# Side-chain changes in a minibinder against a Dactylosporangium AMP-dependent synthetase/ligase domain-containing protein

Target sequence: MDTDEVAVVGRGLTEIGLRAGGRVLIMMSGRPEHWLIHSAAVHVGATPVPLRPALSTDQLRLVARHSAAQLLVLEGSAELARWRPVLPGLPSLRRIVLVGEPAPEDLSLATVSLAYVRSAGALARRDDLGRRRSPV

Starting binder sequence: MLTKEEFYKKLAEIIPDPNNNWERDLGLPPDFKFTPEQRAEAKAARDKAFEHMWKNYVKDKLAQ

The predicted pose of the binder on its target:
Amino acid sequence: MDTDEVAVVGRGLTEIGLRAGGRVLIMMSGRPEHWLIHSAAVHVGATPVPLRPALSTDQLRLVARHSAAQLLVLEGSAELARWRPVLPGLPSLRRIVLVGEPAPEDLSLATVSLAYVRSAGALARRDDLGRRRSPV
Amino acid sequence: MLTKEEFYKKLAEIIPDPNNNWERDLGLPPDFKFTPEQRAEAKAARDKAFEHMWKNYVKDKLAQ
Repeated sequence: MDTDEVAVVGRGLTEIGLRAGGRVLIMMSGRPEHWLIHSAAVHVGATPVPLRPALSTDQLRLVARHSAAQLLVLEGSAELARWRPVLPGLPSLRRIVLVGEPAPEDLSLATVSLAYVRSAGALARRDDLGRRRSPV
Repeated sequence: MLTKEEFYKKLAEIIPDPNNNWERDLGLPPDFKFTPEQRAEAKAARDKAFEHMWKNYVKDKLAQ
């Protein structure tokens, strides 16, 4: 496993809102990014919560309602559509990450791509050496 | 309100067990090799998640 990539993604997850002690829900199948996200979450002191990919809406609601998850990591827009009616049950959610597709234009979901997470992690290392920009 | 046992049974249907076909259930690469420490860490993370969700479930039921 590429430890440099795990560290970069981990920093990126922190930049988009994952806190130590926070939970990350992960639902995707057949992709190496699954373990990358799992390892990155652990690397920054968070708890990955891998989900079976073929769940009923009631099962999604159960885990959403009680996880207090800060991030939701999905394969793409089809999975996002399955989660959309469940999202009100995730009050701590800060971002949704899509690993297999660009983020949709729907600004109400605060969705980003994995490429965005990688870039945020790379820039965060630079910010640690210098100074942080003012939030706006 | 569900008992803890009933709640954990529901979570087990949702969150794969690292000690039971975990690689297949999560779609992990077939040539990936877990160390004993990685497997133990994954199990600990799952146990922690179960405990946390149970606590939130109870808190939610007591609030309403």

The target site comprised a helical stretch bearing His34, Trp35, His38 and Val42, a strand and loop from Thr47 to Arg52, and a helix from Gln59 to Ser67, with Arg23 and Gly30 nearby. The binder had 64 residues and three helices. All structures and effects came from a predictive model, and real binding may differ.

Each step changed the best binder so far, called the reference, and was compared with it.

## The binder's loops and helix faces

In step 1, P16I/D25T/L28W/Q38E left the binder about as sticky toward the target as before, by prediction. In the binder's loops, Ile16 added packing and a backbone hydrogen bond with target Pro50, and Trp28 reached beyond target Trp35 to Gly30 and His34. Thr25 gave up the salt bridge to target Arg52, while Glu38 stayed against target Trp35. Gains and losses may have cancelled, and the starting design remained the reference.

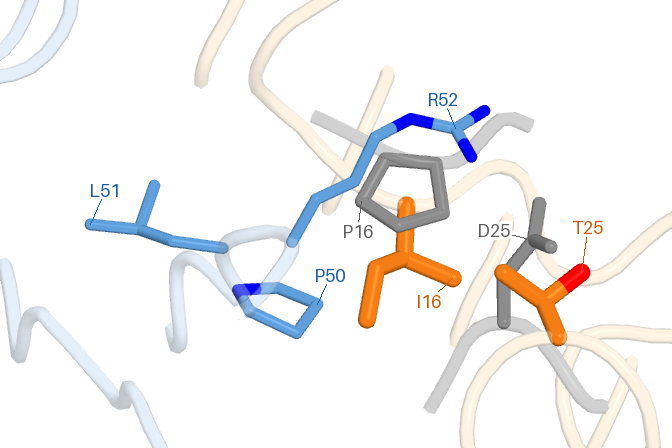
P16I and D25T beside target Pro50, Leu51 and Arg52, with old side chains gray, new ones orange and target residues blue. Dashes in these pictures mark polar contacts in a single prediction; the discussion ignores those that don't recur across predictions.

With W22L/M53D/Y57T/D60E present in step 2, the predicted hold loosened greatly. The model could not place the binder reliably. Binder Trp22 had lain against target Trp35 and His38, Met53 against target Val63, His66 and Ser67, and Tyr57 against target His66. Shrinking two aromatics and charging a packed position plausibly outweighed a conservative change at the salt bridge to target Arg65.

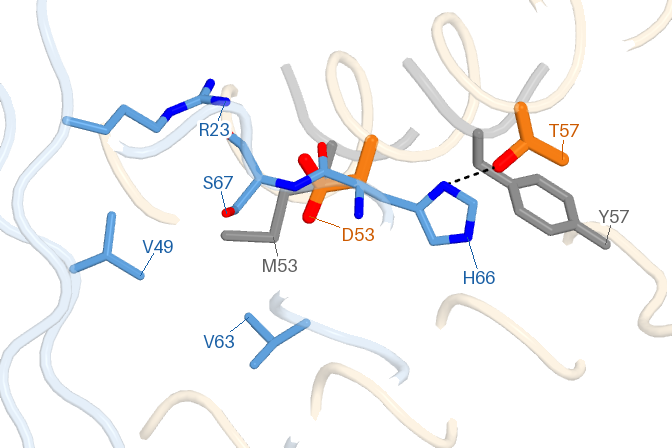
M53D and Y57T near target Val63, His66 and Ser67.

The L11A/E13Q/L26K/H52F variant of step 3 fell far short of the reference in predicted binding. Its position on the target was uncertain. Lysine put a charge where binder Leu26 had met target His34, and phenylalanine could not reproduce the hydrogen bond from binder His52 to target Arg23. Either could have contributed, as could the two changes in helix 1.

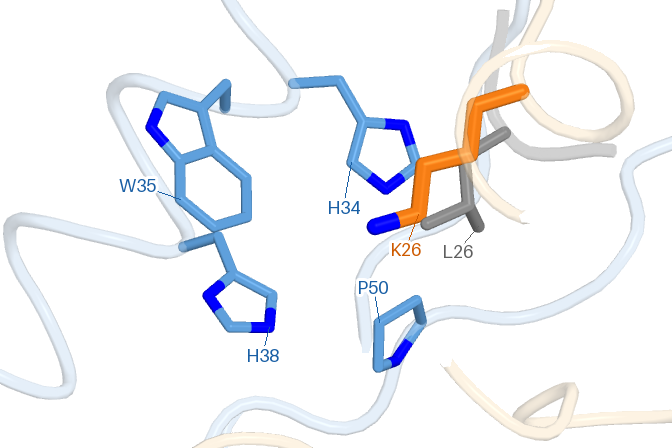
L26K near target His34, Trp35 and His38, with the variant laid onto the earlier design's pose.

In step 4, P16G made the modelled binder less sticky. Binder Pro16 had rested on target Leu51 and Arg52, whereas glycine only grazed Pro50 and Arg52. Removing the ring probably cost both nonpolar surface and loop rigidity.

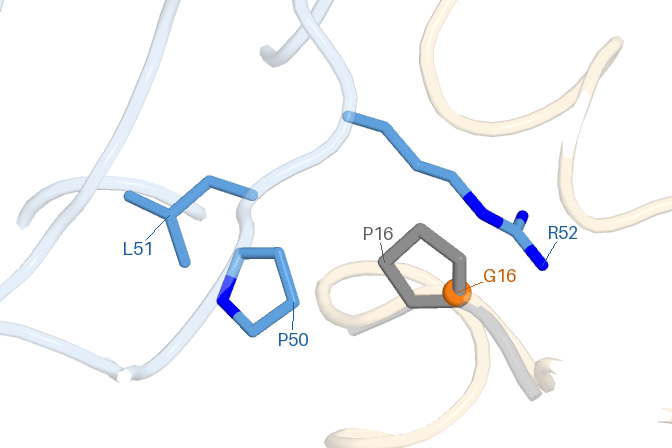
P16G beside target Pro50, Leu51 and Arg52.

## Helix 3 near target Arg23 and His66

Once A49W was introduced in step 5, the computed hold slackened sharply. Binder Ala49 had scarcely reached target Val49, but tryptophan contacted target Arg23, Leu25, Val49, Val63 and Ser67. Contacts also shifted elsewhere, with binder Lys10 leaving target Leu62. The bulky ring may have forced a less favorable seating despite touching more residues.

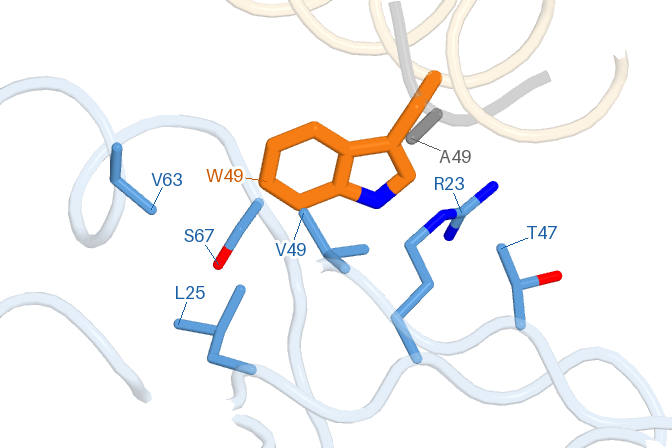
A49W among target Arg23, Leu25, Val49, Val63 and Ser67.

In step 6, the H52Q variant outperformed the reference in predicted binding and replaced it. Like histidine, glutamine packed against target Arg23 and hydrogen-bonded to it. The contacts did not explain the gain, although a flexible neutral amide may meet the arginine more comfortably.

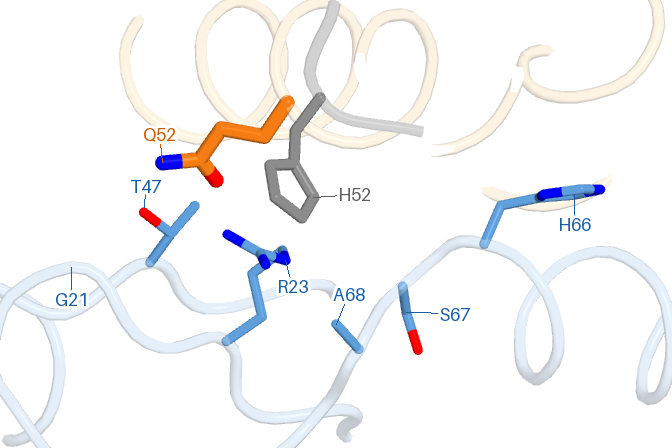
H52Q near target Arg23, Thr47 and Ser67.

M53L, in step 7, rendered the binder neither more nor less sticky in the model and was not kept. Leucine covered target Val63, His66 and Ser67 as methionine had, suggesting that either nonpolar chain sufficed. A distant backbone hydrogen bond between binder Leu26 and target Gly30 lapsed.

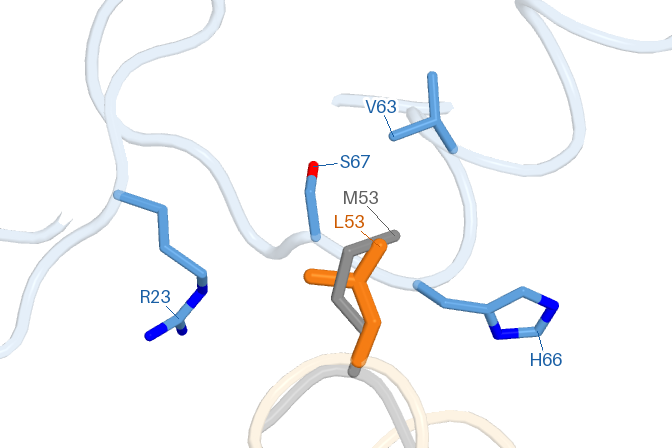
M53L beside target Val63, His66 and Ser67.

## Helix 1 near target Gln59 and Leu62

With I14T in step 8, the predicted hold loosened. Threonine retained the backbone hydrogen bond to target Arg52 and packing on Leu55 and Gln59, but exchanged Leu62 for Val63. The bond between binder Leu26 and target Gly30 was also lost. A smaller, polar side chain probably suited this largely hydrophobic patch less well.

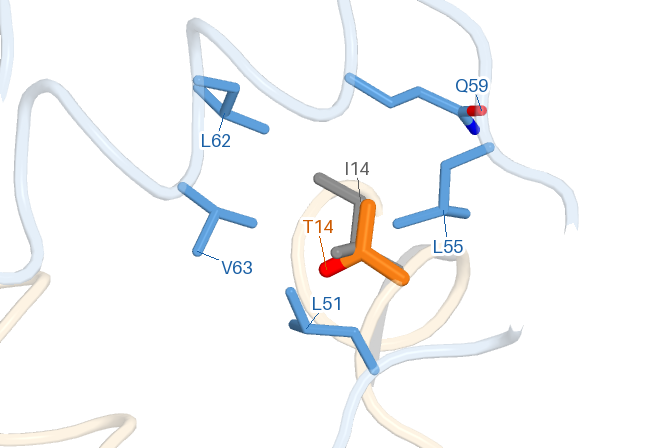
I14T among target Leu55, Gln59, Leu62 and Val63.

The E13T variant of step 9 paralleled the reference in computed binding and was set aside. Threonine preserved the backbone hydrogen bond to target Arg52 and added a hydrogen bond to target Gln59. Such a bond may gain little when it merely replaces one to water.

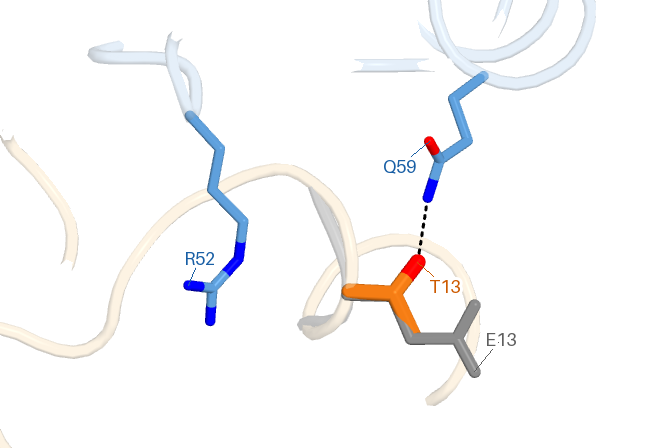
E13T near target Arg52 and Gln59.

## Across the interface

In step 10, W22Y/A45Q/M53L/D60E rendered the binder stickier by prediction, and the variant became the reference. Binder Gln45 spanned target His38, Val42 and Pro48, where alanine had met only Pro48. Binder Asp60 had only brushed target His66 in the previous reference, but the longer Glu60 hydrogen-bonded to it and formed a salt bridge with target Arg65.

Binder Tyr22 withdrew from target Trp35, Ala42 came into contact with that ring, and Gln52 gained a hydrogen bond to target Thr47. Binder Leu53 stayed on target His66 and Ser67. Since M53L alone had been neutral, the longer reach at positions 45 and 60 was a plausible, unproven explanation.

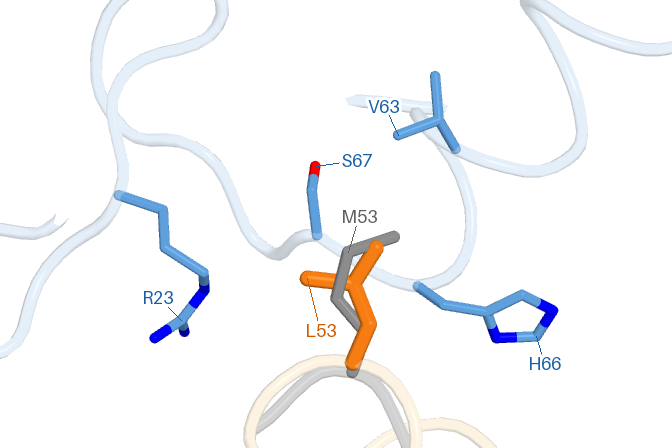
M53L near target Val63, His66 and Ser67.

When A12T/D25M/E41D/A49G was present in step 11, the modelled hold weakened greatly. Binder Met25 traded the salt bridge with target Arg52 for contacts with His34 and Pro50, and Asp41 lost the hydrogen bond to target His38. Binder Thr12 gained a backbone bond to target Arg52, but the segment around Leu26 slid from target Gly30 toward Trp35. Glycine may also have destabilized helix 3, though no single cause was isolated.

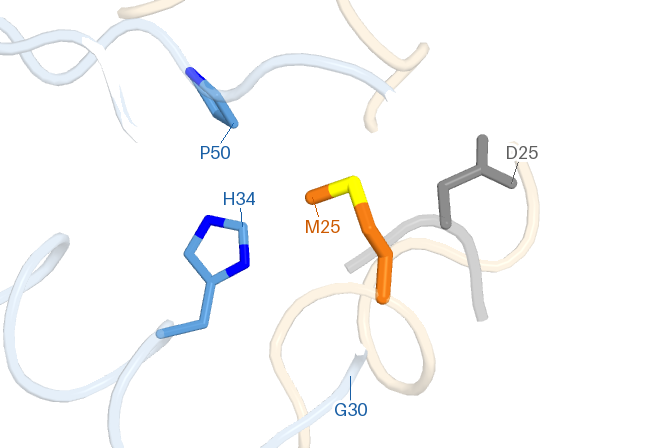
D25M near target Gly30, His34 and Pro50, with the old binder laid onto the new pose.

The K10R variant of step 12 matched the reference in predicted binding and was not retained. Both side chains lay against target Leu62, presumably through the aliphatic stem they share.

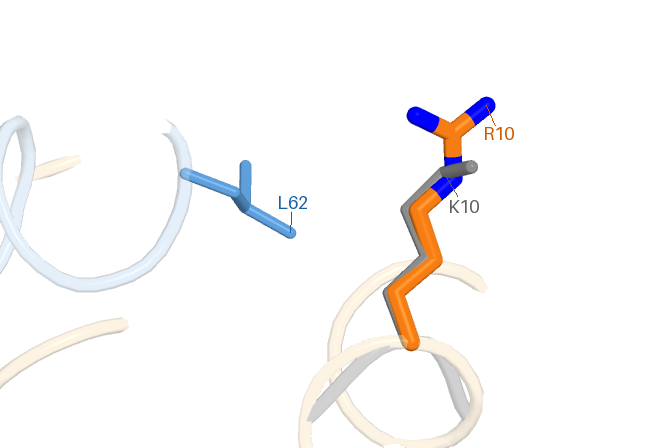
K10R beside target Leu62.

In step 13, I15N/E41R/Y57L/E60D left the binder far less sticky in the model. No dependable bound arrangement emerged. Binder Ile15 had covered target Val49 and Pro50, Glu41 had bonded to target His38, and Tyr57 and Glu60 had engaged target His66. Added polarity, a reversed charge, a lost ring and a shorter acid could each have contributed.

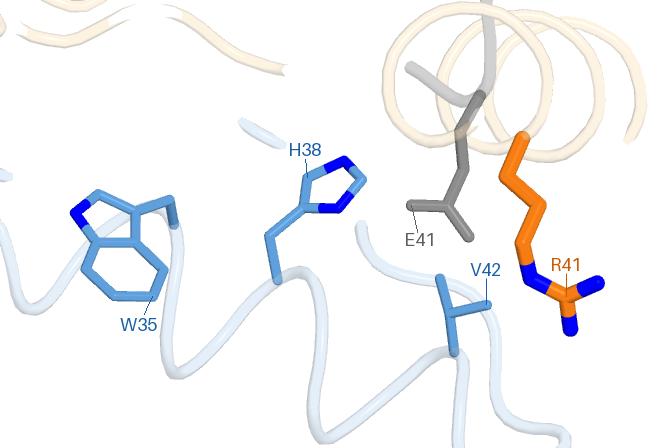
E41R near target Trp35, His38 and Val42.

## Around target Gly30, His38 and Arg23

With L28F in step 14, the predicted hold tightened, and the change was carried forward. Binder Leu28 had packed only on target Gly30, whereas phenylalanine also covered Arg31 and His34. The broad, flat ring probably fitted this surface more fully.

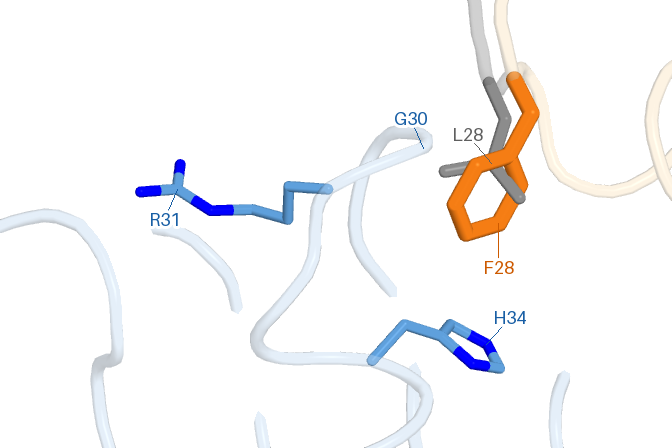
L28F against target Gly30, Arg31 and His34.

The E41D variant of step 15 was on a par with the reference in computed binding and was not adopted. The shorter acid still hydrogen-bonded to target His38, suggesting that this change alone had not caused the loss in step 11.

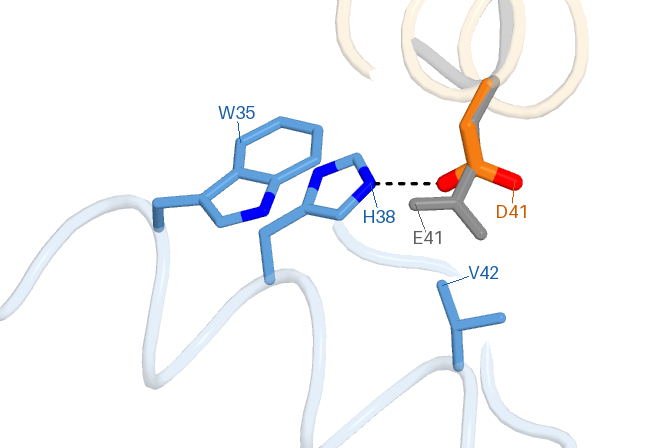
E41D near target Trp35, His38 and Val42.

In step 16, E41R/K43R/Q45G/Q52E reduced the binder's predicted stickiness. Binder Glu52 formed a salt bridge with target Arg23 but lacked the bond to Thr47. Binder Arg41 replaced the hydrogen bond to target His38 with packing on Trp35 and Val42, Gly45 gave up glutamine's packing, and position 43 still made no lasting contact. The new charge pair apparently did not offset the losses.

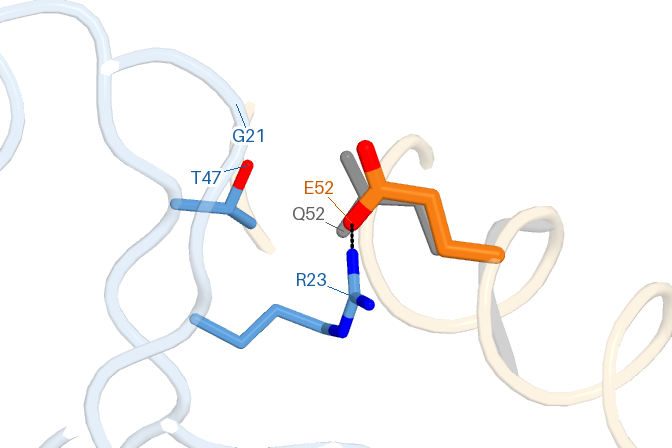
Q52E near target Gly21, Arg23 and Thr47.

Given D25V/F28N/Q38E/A49E in step 17, the modelled hold loosened. Binder Glu49 gained a salt bridge to target Arg23, but Val25 lost the one to Arg52. Binder Asn28 abandoned the surface phenylalanine had covered, and Glu38 left target Trp35. The backbone bonds from binder Leu26 and Gly27 to target Gly30 also disappeared, so disruption of this loop probably contributed.

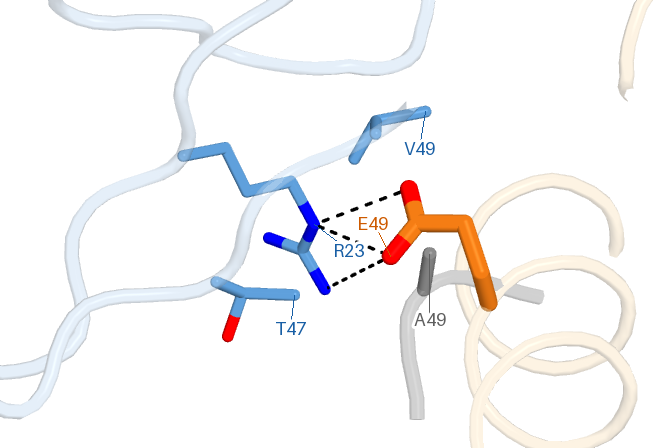
A49E near target Arg23, Thr47 and Val49.

In step 18, the G27S variant ran level with the reference in predicted binding and was not kept. Serine preserved the hydrogen bond to target Gly30, which involved only backbone atoms.

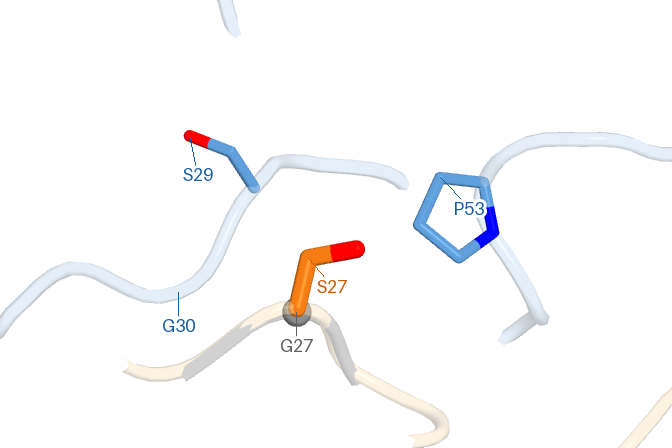
G27S near target Ser29, Gly30 and Pro53.

## The resulting interface

The best design, from step 14, carried W22Y/L28F/A45Q/H52Q/M53L/D60E. It was predicted to bind far better than the starting design, and its interface was modelled with confidence.

Final binder sequence: MLTKEEFYKKLAEIIPDPNNNYERDLGFPPDFKFTPEQRAEAKAQRDKAFEQLWKNYVKEKLAQ

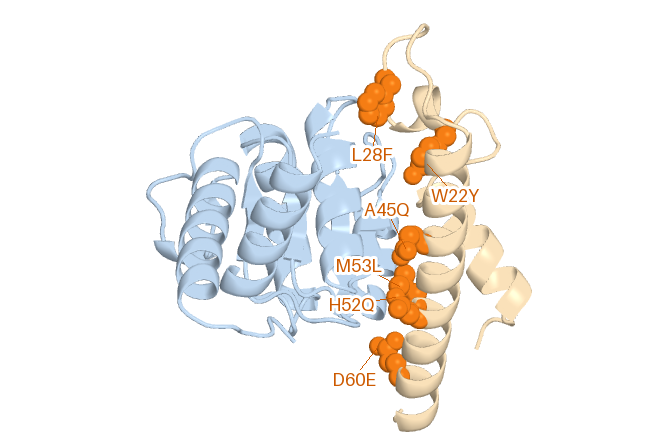
The whole final complex, with the target pale blue, the binder pale orange and side chains that differ from the start as orange spheres.

The predictions favored nonpolar coverage from binder Ile14 on target Leu55, Leu62 and Val63, Pro16 on target Leu51 and Arg52, and Phe28 on target Gly30, Arg31 and His34. Near target Arg23, they favored glutamine at binder position 52 and alanine over tryptophan at 49. Methionine or leucine served at binder position 53, either acid at 41, and lysine or arginine at 10.

Support was less direct for binder Gln45 on target His38, Val42 and Pro48, Glu60 at target Arg65 and His66, and the retained Ile15, Asp25, Leu26 and Tyr57, since these positions changed only in groups. The predictions argued against threonine at binder position 14, glycine at 16, great bulk at 49, and combinations that stripped packed side chains, even when a new salt bridge appeared.